The target is a CBS domain-containing protein from Nitrospirota: MVDQQALAALRESKFGRLTVGQLMEKDVQFGFKDQKAGVLANLMMEGFGSVPIVDRMNRLIGIVSEFDLLKAVRKGQHLNEVPAGDVMTSHPISLTQDTNILTAIDVLQNNHLIRAPVVDASGKLVGIIARSDILRGYLQTISS

The starting design is a 63-residue minibinder: MTKEELMEYFMSLSREEKKKLLRKLAKKYKFNEEFLGIDDDDNFDLNLKSVYKFFIRLMRRKR

The predicted pose of the binder on its target:
Amino acid sequence: MVDQQALAALRESKFGRLTVGQLMEKDVQFGFKDQKAGVLANLMMEGFGSVPIVDRMNRLIGIVSEFDLLKAVRKGQHLNEVPAGDVMTSHPISLTQDTNILTAIDVLQNNHLIRAPVVDASGKLVGIIARSDILRGYLQTISS
Amino acid sequence: MTKEELMEYFMSLSREEKKKLLRKLAKKYKFNEEFLGIDDDDNFDLNLKSVYKFFIRLMRRKR
């Protein structure tokens, strides 16, 4: 049962007024479609889970996940022989830095995403936002 | 040293010095050296830059 009064209060709260740009990680680990997939596998080893792929103008063009890499391995492909562009998901779900944080929660949850890349109006990669970034933002604002 | 200063330092190194540094970091953090991309001549600078950026992030996490 959805409490409409509680939802209105949430939208007006300090947390509910935050944007993706205020909570996102700006130091984004990314790759290029011509990099060999094995290089990207190294970038994922500390639990990042996915690596956004950009073109030479820093525009988001894809994403490579551990699942994408393992699919290539299961096909018998050698990761140092396969470019990222051949294994990446094209047209990844992304957010903008002006996206309201409540909308960002809906996008992550409805698409079963742990994180999403963040782009500016030109489609350039400017950040990444994870569920944990949003929770940290909630905890930091609920006490003030 | 700032993250920007560390990157600037890395980019000033010779190609062989960059390779040696990345192999040393890979050994320190137990990553497979074969996947550093240093033999991919077409993407050499991009591979080295992205892998070094990764190690900078690892070093900052452990502080």

The target site combines loops bearing Asp27, Gln29, Phe30, Phe32, Asp34, Phe48 and Arg56 with a helix bearing Val39, Asn42, Leu43 and Glu46. All structures and binding outcomes here are computed, not measured. Each mutant builds on the working design, the best so far, beginning with a binder that has no reliable pose on the target.

## Leu46→Val

Problem: Does Leu46→Val impair predicted binding?

Solution: Yes, it does. Neither version of this residue in the binder's third helix yields a reliable pose, so contacts cannot explain why.

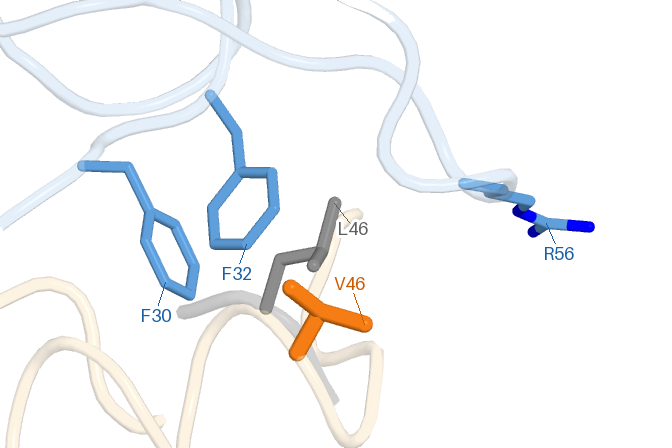
Leu46→Val (old side chain gray, new orange) near target Phe30, Phe32 and Arg56 (blue), with the old binder laid onto the new pose. Each close-up shows one of several predicted models, with close polar atoms joined by dashes; only those that persist from model to model count as bonds in the text.

## Lys53→His

Problem: Which way does Lys53→His move predicted binding?

Solution: Sharply upward, and the change is kept. The binder now settles into place, with His53 on its third helix hydrogen-bonding to target Asp27 and Gln29 and resting against Phe30. A compact ring probably suits that aromatic neighbor better than a flexible lysine.

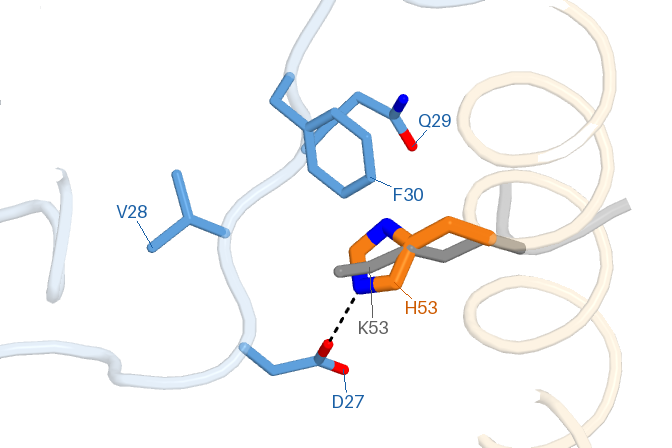
Lys53→His beside target Asp27, Val28, Gln29 and Phe30.

## Leu46→Met

Problem: Is predicted binding preserved with Leu46→Met?

Solution: Yes, essentially. Methionine, similarly hydrophobic, meets target Phe32 and Arg56 just as leucine does. The working design keeps leucine.

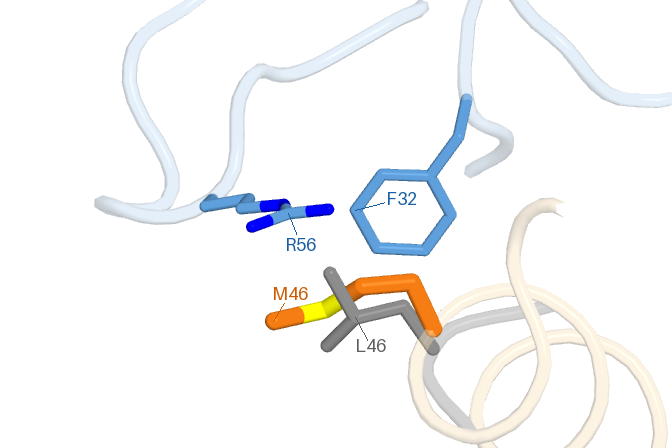
Leu46→Met beside target Phe32 and Arg56.

## His53→Arg

Problem: Does His53→Arg impair predicted binding?

Solution: Yes, it weakens. Arginine loses histidine's hydrogen bonds and only grazes target Val28, Gln29 and Phe30. As with lysine, a long cationic chain seems a poor substitute for a ring.

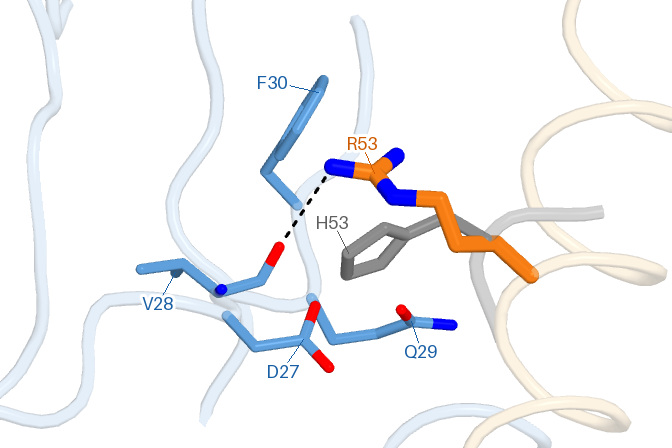
His53→Arg beside target Asp27, Val28, Gln29 and Phe30.

## Leu58→Tyr

Problem: Where does Leu58→Tyr take predicted binding?

Solution: Steeply downward. Leucine on the binder's third helix lies against target Glu46, whereas tyrosine leaves no dependable pose. The larger ring may not fit.

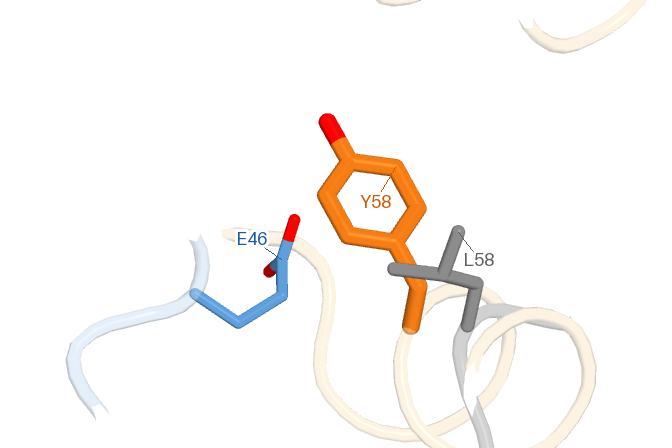
Leu58→Tyr beside target Glu46.

## Phe35→Asp, Gly37→Asp and Leu46→His

Problem: Is predicted binding preserved with Phe35→Asp, Gly37→Asp and Leu46→His together?

Solution: Preserved and improved, so all three carry forward. In the binder's loop, Asp35 gives up phenylalanine's packing against target Gly38, His78 and Asn80, while Asp37 meets target Val39 more fully than glycine. His46 keeps leucine's partners and adds a hydrogen bond to target Asp34. That bond may help, but no single change can take the credit.

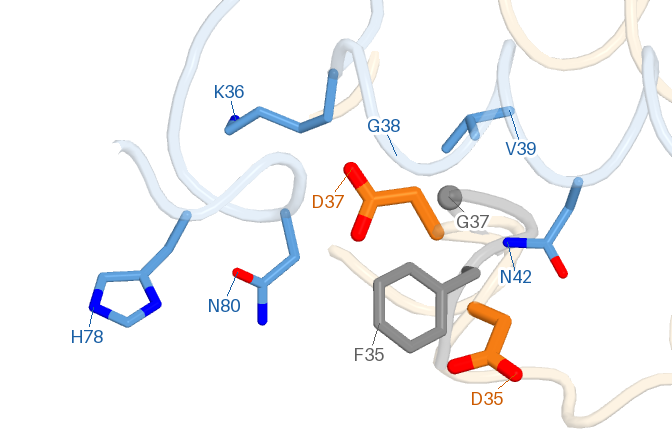
Phe35→Asp and Gly37→Asp near target Gly38, Val39, Asn42, His78 and Asn80.

## Asp41→Pro

Problem: Is predicted binding impaired by Asp41→Pro?

Solution: Yes, severely. This loop aspartate has no lasting target contact, yet replacing it leaves the pose uncertain. Proline's restricted backbone may distort the loop.

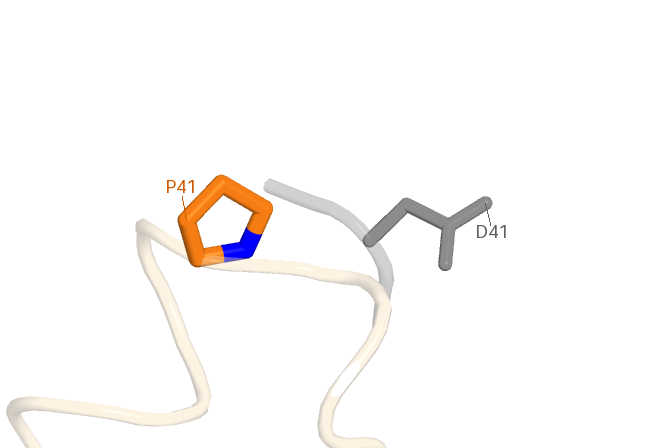
Asp41→Pro, laid onto the earlier pose, with no target residue close enough to draw.

## His53→Tyr

Problem: In which direction does His53→Tyr shift predicted binding?

Solution: Upward, and tyrosine is kept. It still lies against target Gln29 and Phe30, although histidine's hydrogen bonds to target Asp27 and the Val28 backbone are absent from this model. Both rings outdo lysine and arginine, suggesting that aromatic packing matters most here.

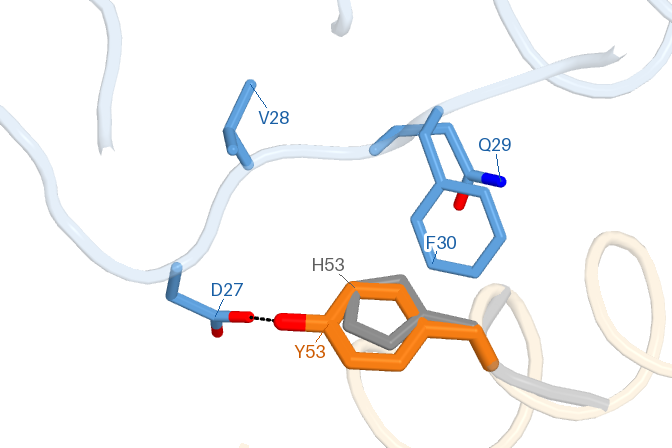
His53→Tyr beside target Asp27, Val28, Gln29 and Phe30.

## Phe54→Ala

Problem: Does predicted binding hold up with Phe54→Ala?

Solution: No, it's greatly reduced. Phenylalanine on the binder's third helix spans target Leu43, Glu46 and Phe48. Alanine reaches only Leu43, probably leaving a largely hydrophobic patch underfilled.

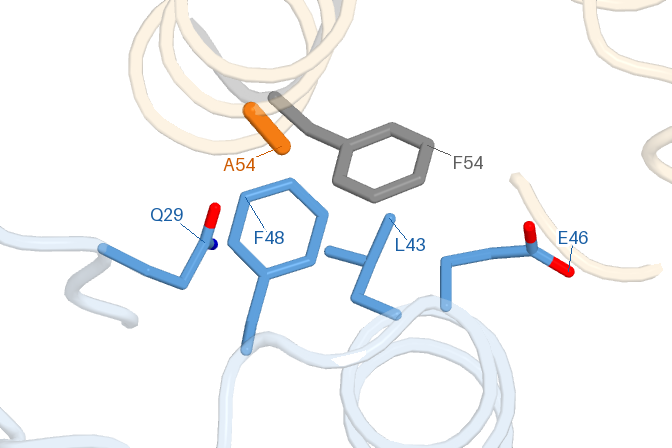
Phe54→Ala beside target Gln29, Leu43, Glu46 and Phe48.

## Leu36→Asn

Problem: Does Leu36→Asn harm predicted binding?

Solution: Yes, badly. This loop leucine only brushes target Val39, Asn42 and Leu43, but with asparagine no convincing pose emerges. Its hydrophobic side chain may help organize the loop.

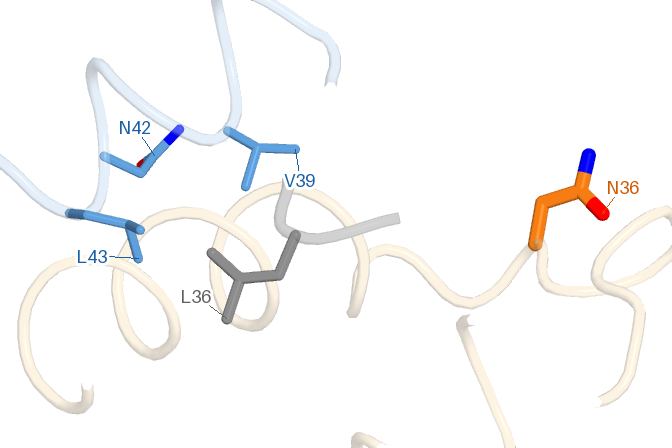
Leu36→Asn, laid onto the earlier pose, near target Val39, Asn42 and Leu43.

## Lys49→Phe

Problem: Which way does predicted binding go with Lys49→Phe?

Solution: Upward, so the change joins the working design. Both side chains reach target Phe30 from the third helix, but a ring plausibly makes the better partner. Binder Lys3 also shifts, trading its salt bridge with target Asp27 for contact with Phe30 and a hydrogen bond to Asn58.

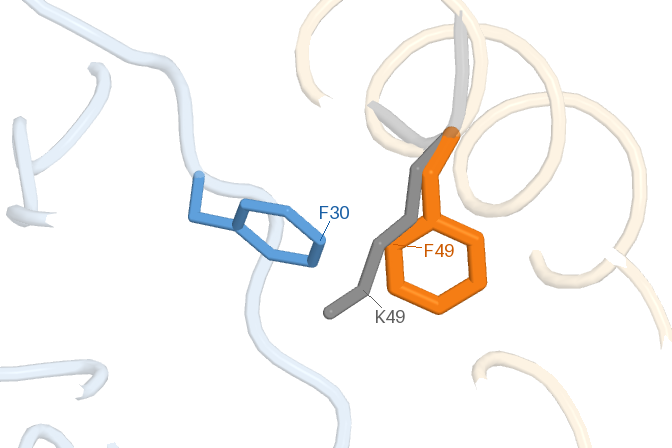
Lys49→Phe beside target Phe30.

## Leu36→Phe

Problem: Is predicted binding preserved with Leu36→Phe?

Solution: No, it falls sharply. Phenylalanine presses on target Val39, which leucine only skims, and the surroundings rearrange. Binder Phe31 moves from target Glu46 to Val39, while binder Asp35 and Phe44 lose target Asn42 and Asp34, respectively. In this loop, the added bulk may force a poorer arrangement.

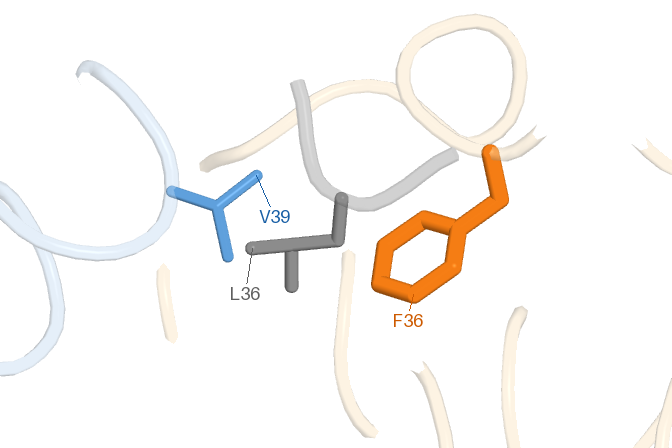
Leu36→Phe near target Val39, with the old binder laid onto the new pose.

## Glu33→Pro

Problem: Does Glu33→Pro impair predicted binding?

Solution: Yes, greatly. Neither residue steadily touches the target, but the surrounding contacts shift as they do with Leu36→Phe. Proline probably acts indirectly, by reshaping the loop.

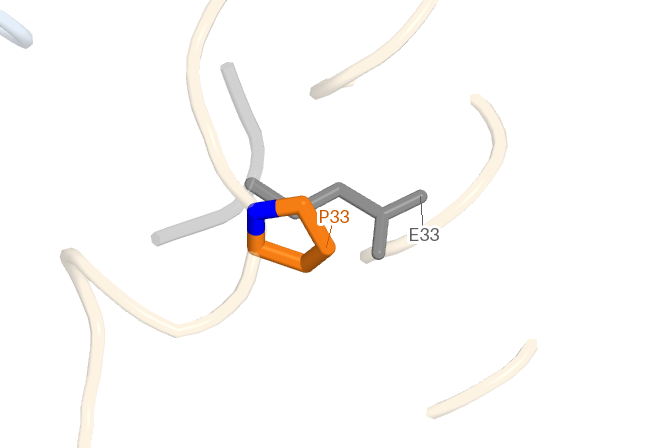
Glu33→Pro, with the old binder laid onto the new pose and no target residue close enough to draw.

## Asp40→Asn

Problem: Where does Asp40→Asn move predicted binding?

Solution: Neither up nor down appreciably. The loop aspartate has no steady target partner, and asparagine merely grazes target Lys36. Binder Asp37 gains a salt bridge to that lysine without evident benefit, and the change is dropped.

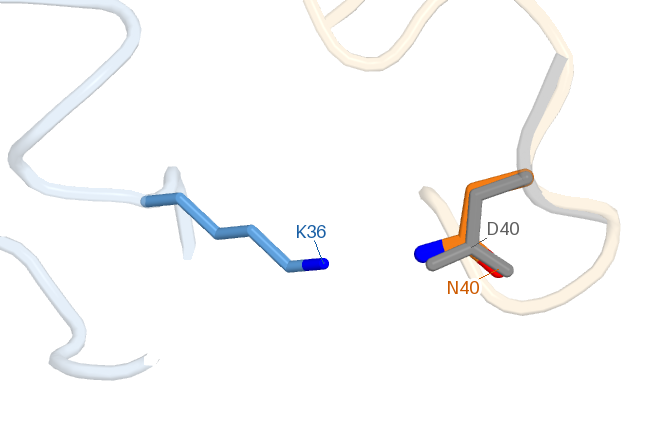
Asp40→Asn near target Lys36.

## Asn32→Lys, Leu36→Phe and Phe44→Ser

Problem: Is predicted binding preserved with Asn32→Lys, Leu36→Phe and Phe44→Ser?

Solution: Yes, essentially, though none is kept. In the binder's loop, position 32 remains without a steady contact, Ser44 largely relinquishes target Asp34, and Phe36 now lies against target Asn42 and Leu43. One or both companion changes apparently help accommodate the ring.

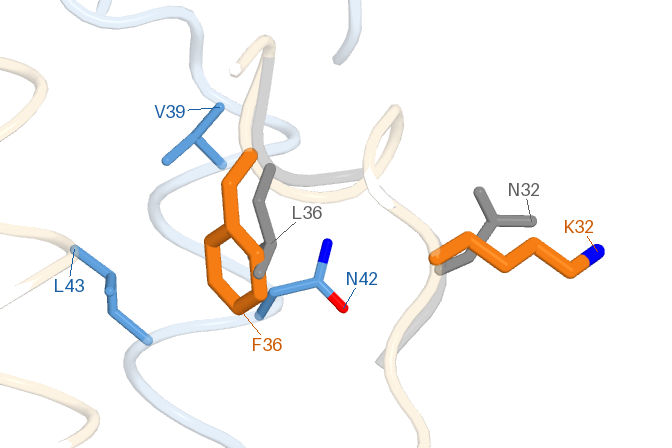
Leu36→Phe and Asn32→Lys, with target Val39, Asn42 and Leu43.

## Glu16→Lys, Leu36→Phe and Asp42→Lys

Problem: Do Glu16→Lys, Leu36→Phe and Asp42→Lys impair predicted binding?

Solution: Yes, heavily. Position 16, on the binder's second helix, stays off the interface, while Lys42 in the loop gains packing and a backbone hydrogen bond with target Arg56. However, Phe36 sits on target Val39 and the loop rearranges much as with Leu36→Phe alone, the likely cause.

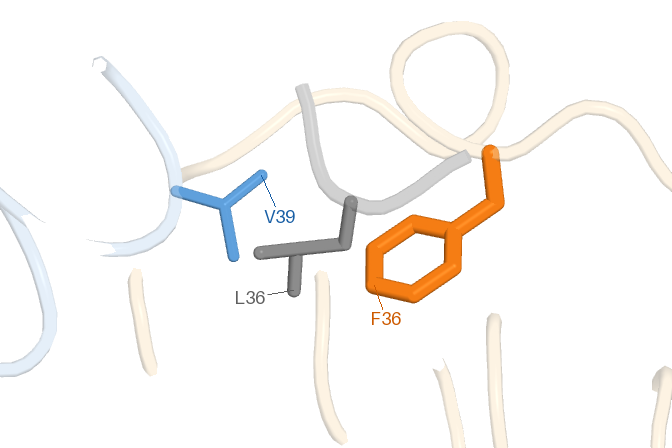
Leu36→Phe from this mutant near target Val39, with the old binder laid onto the new pose.

## Leu36→Phe, Asp40→Asn and Asp42→Lys

Problem: Which way do Leu36→Phe, Asp40→Asn and Asp42→Lys send predicted binding?

Solution: Far downward. Binder Asn40 finds no steady target partner, and Lys42 scarcely reaches target Arg56. Phe36 again meets target Val39 as binder Phe31 leaves target Glu46, suggesting the same unfavorable rearrangement.

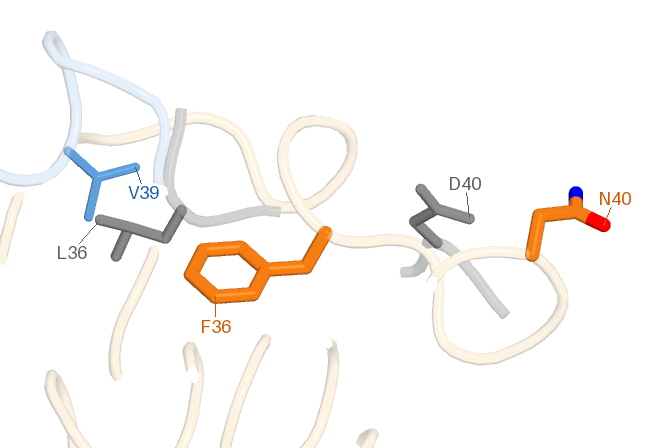
Leu36→Phe and Asp40→Asn with target Val39, the old binder laid onto the new pose.

## Asn43→Ile

Problem: Is predicted binding maintained with Asn43→Ile?

Solution: No, it's reduced. Neither loop residue holds a target contact, so the effect looks indirect: binder His46 loses its packing and hydrogen bond with target Asp34, and binder Asp35 leaves target Asn42.

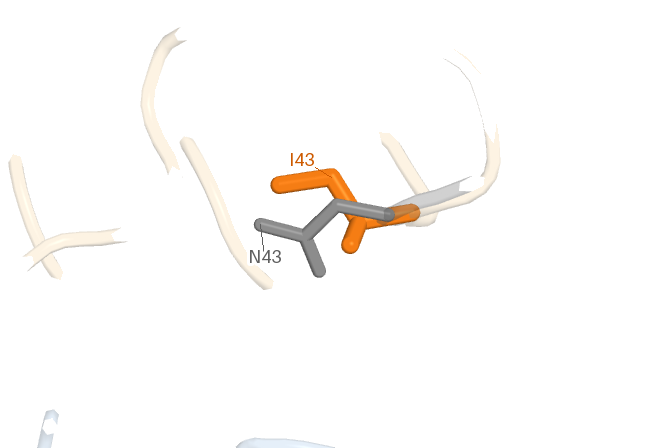
Asn43→Ile, with no target residue close enough to draw.

## What this target wants

The best design carries Phe35→Asp, Gly37→Asp, Leu46→His, Lys49→Phe and Lys53→Tyr (by way of histidine). It has a confidently modeled interface and is predicted to bind far better than the start.

Its sequence is: MTKEELMEYFMSLSREEKKKLLRKLAKKYKFNEEDLDIDDDDNFDHNLFSVYYFFIRLMRRKR

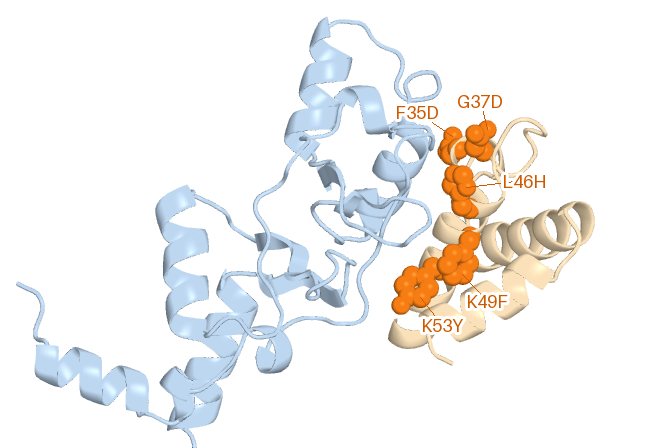
The final complex, with the target pale blue, the binder pale orange and side chains that differ from the start as orange spheres.

The predictions favor an interface carried by the binder's third helix. They call for aromatic rings at positions 49 and 53 against target Phe30, a large hydrophobic side chain at 54 against target Leu43 and Phe48, and leucine rather than tyrosine at 58.

Polar contacts surround this packing in the final model. Binder His46 hydrogen-bonds to target Asp34, and binder Ser50 to target Gln29 and Gln35. Target Asp27 takes a hydrogen bond from binder Tyr53 and salt bridges from Arg57 and Arg60. The serine and arginines are never varied, so their value is inferred from structure alone.

The predictions argue against lysine or arginine at binder position 53 and alanine at 54. The binder's loop also needs care, even where it makes little contact: the models disfavor proline at 33 or 41 and isoleucine at 43. Leucine is the safest choice at 36, where asparagine fares poorly and phenylalanine is tolerated only in the mutant that also carries Asn32→Lys and Phe44→Ser.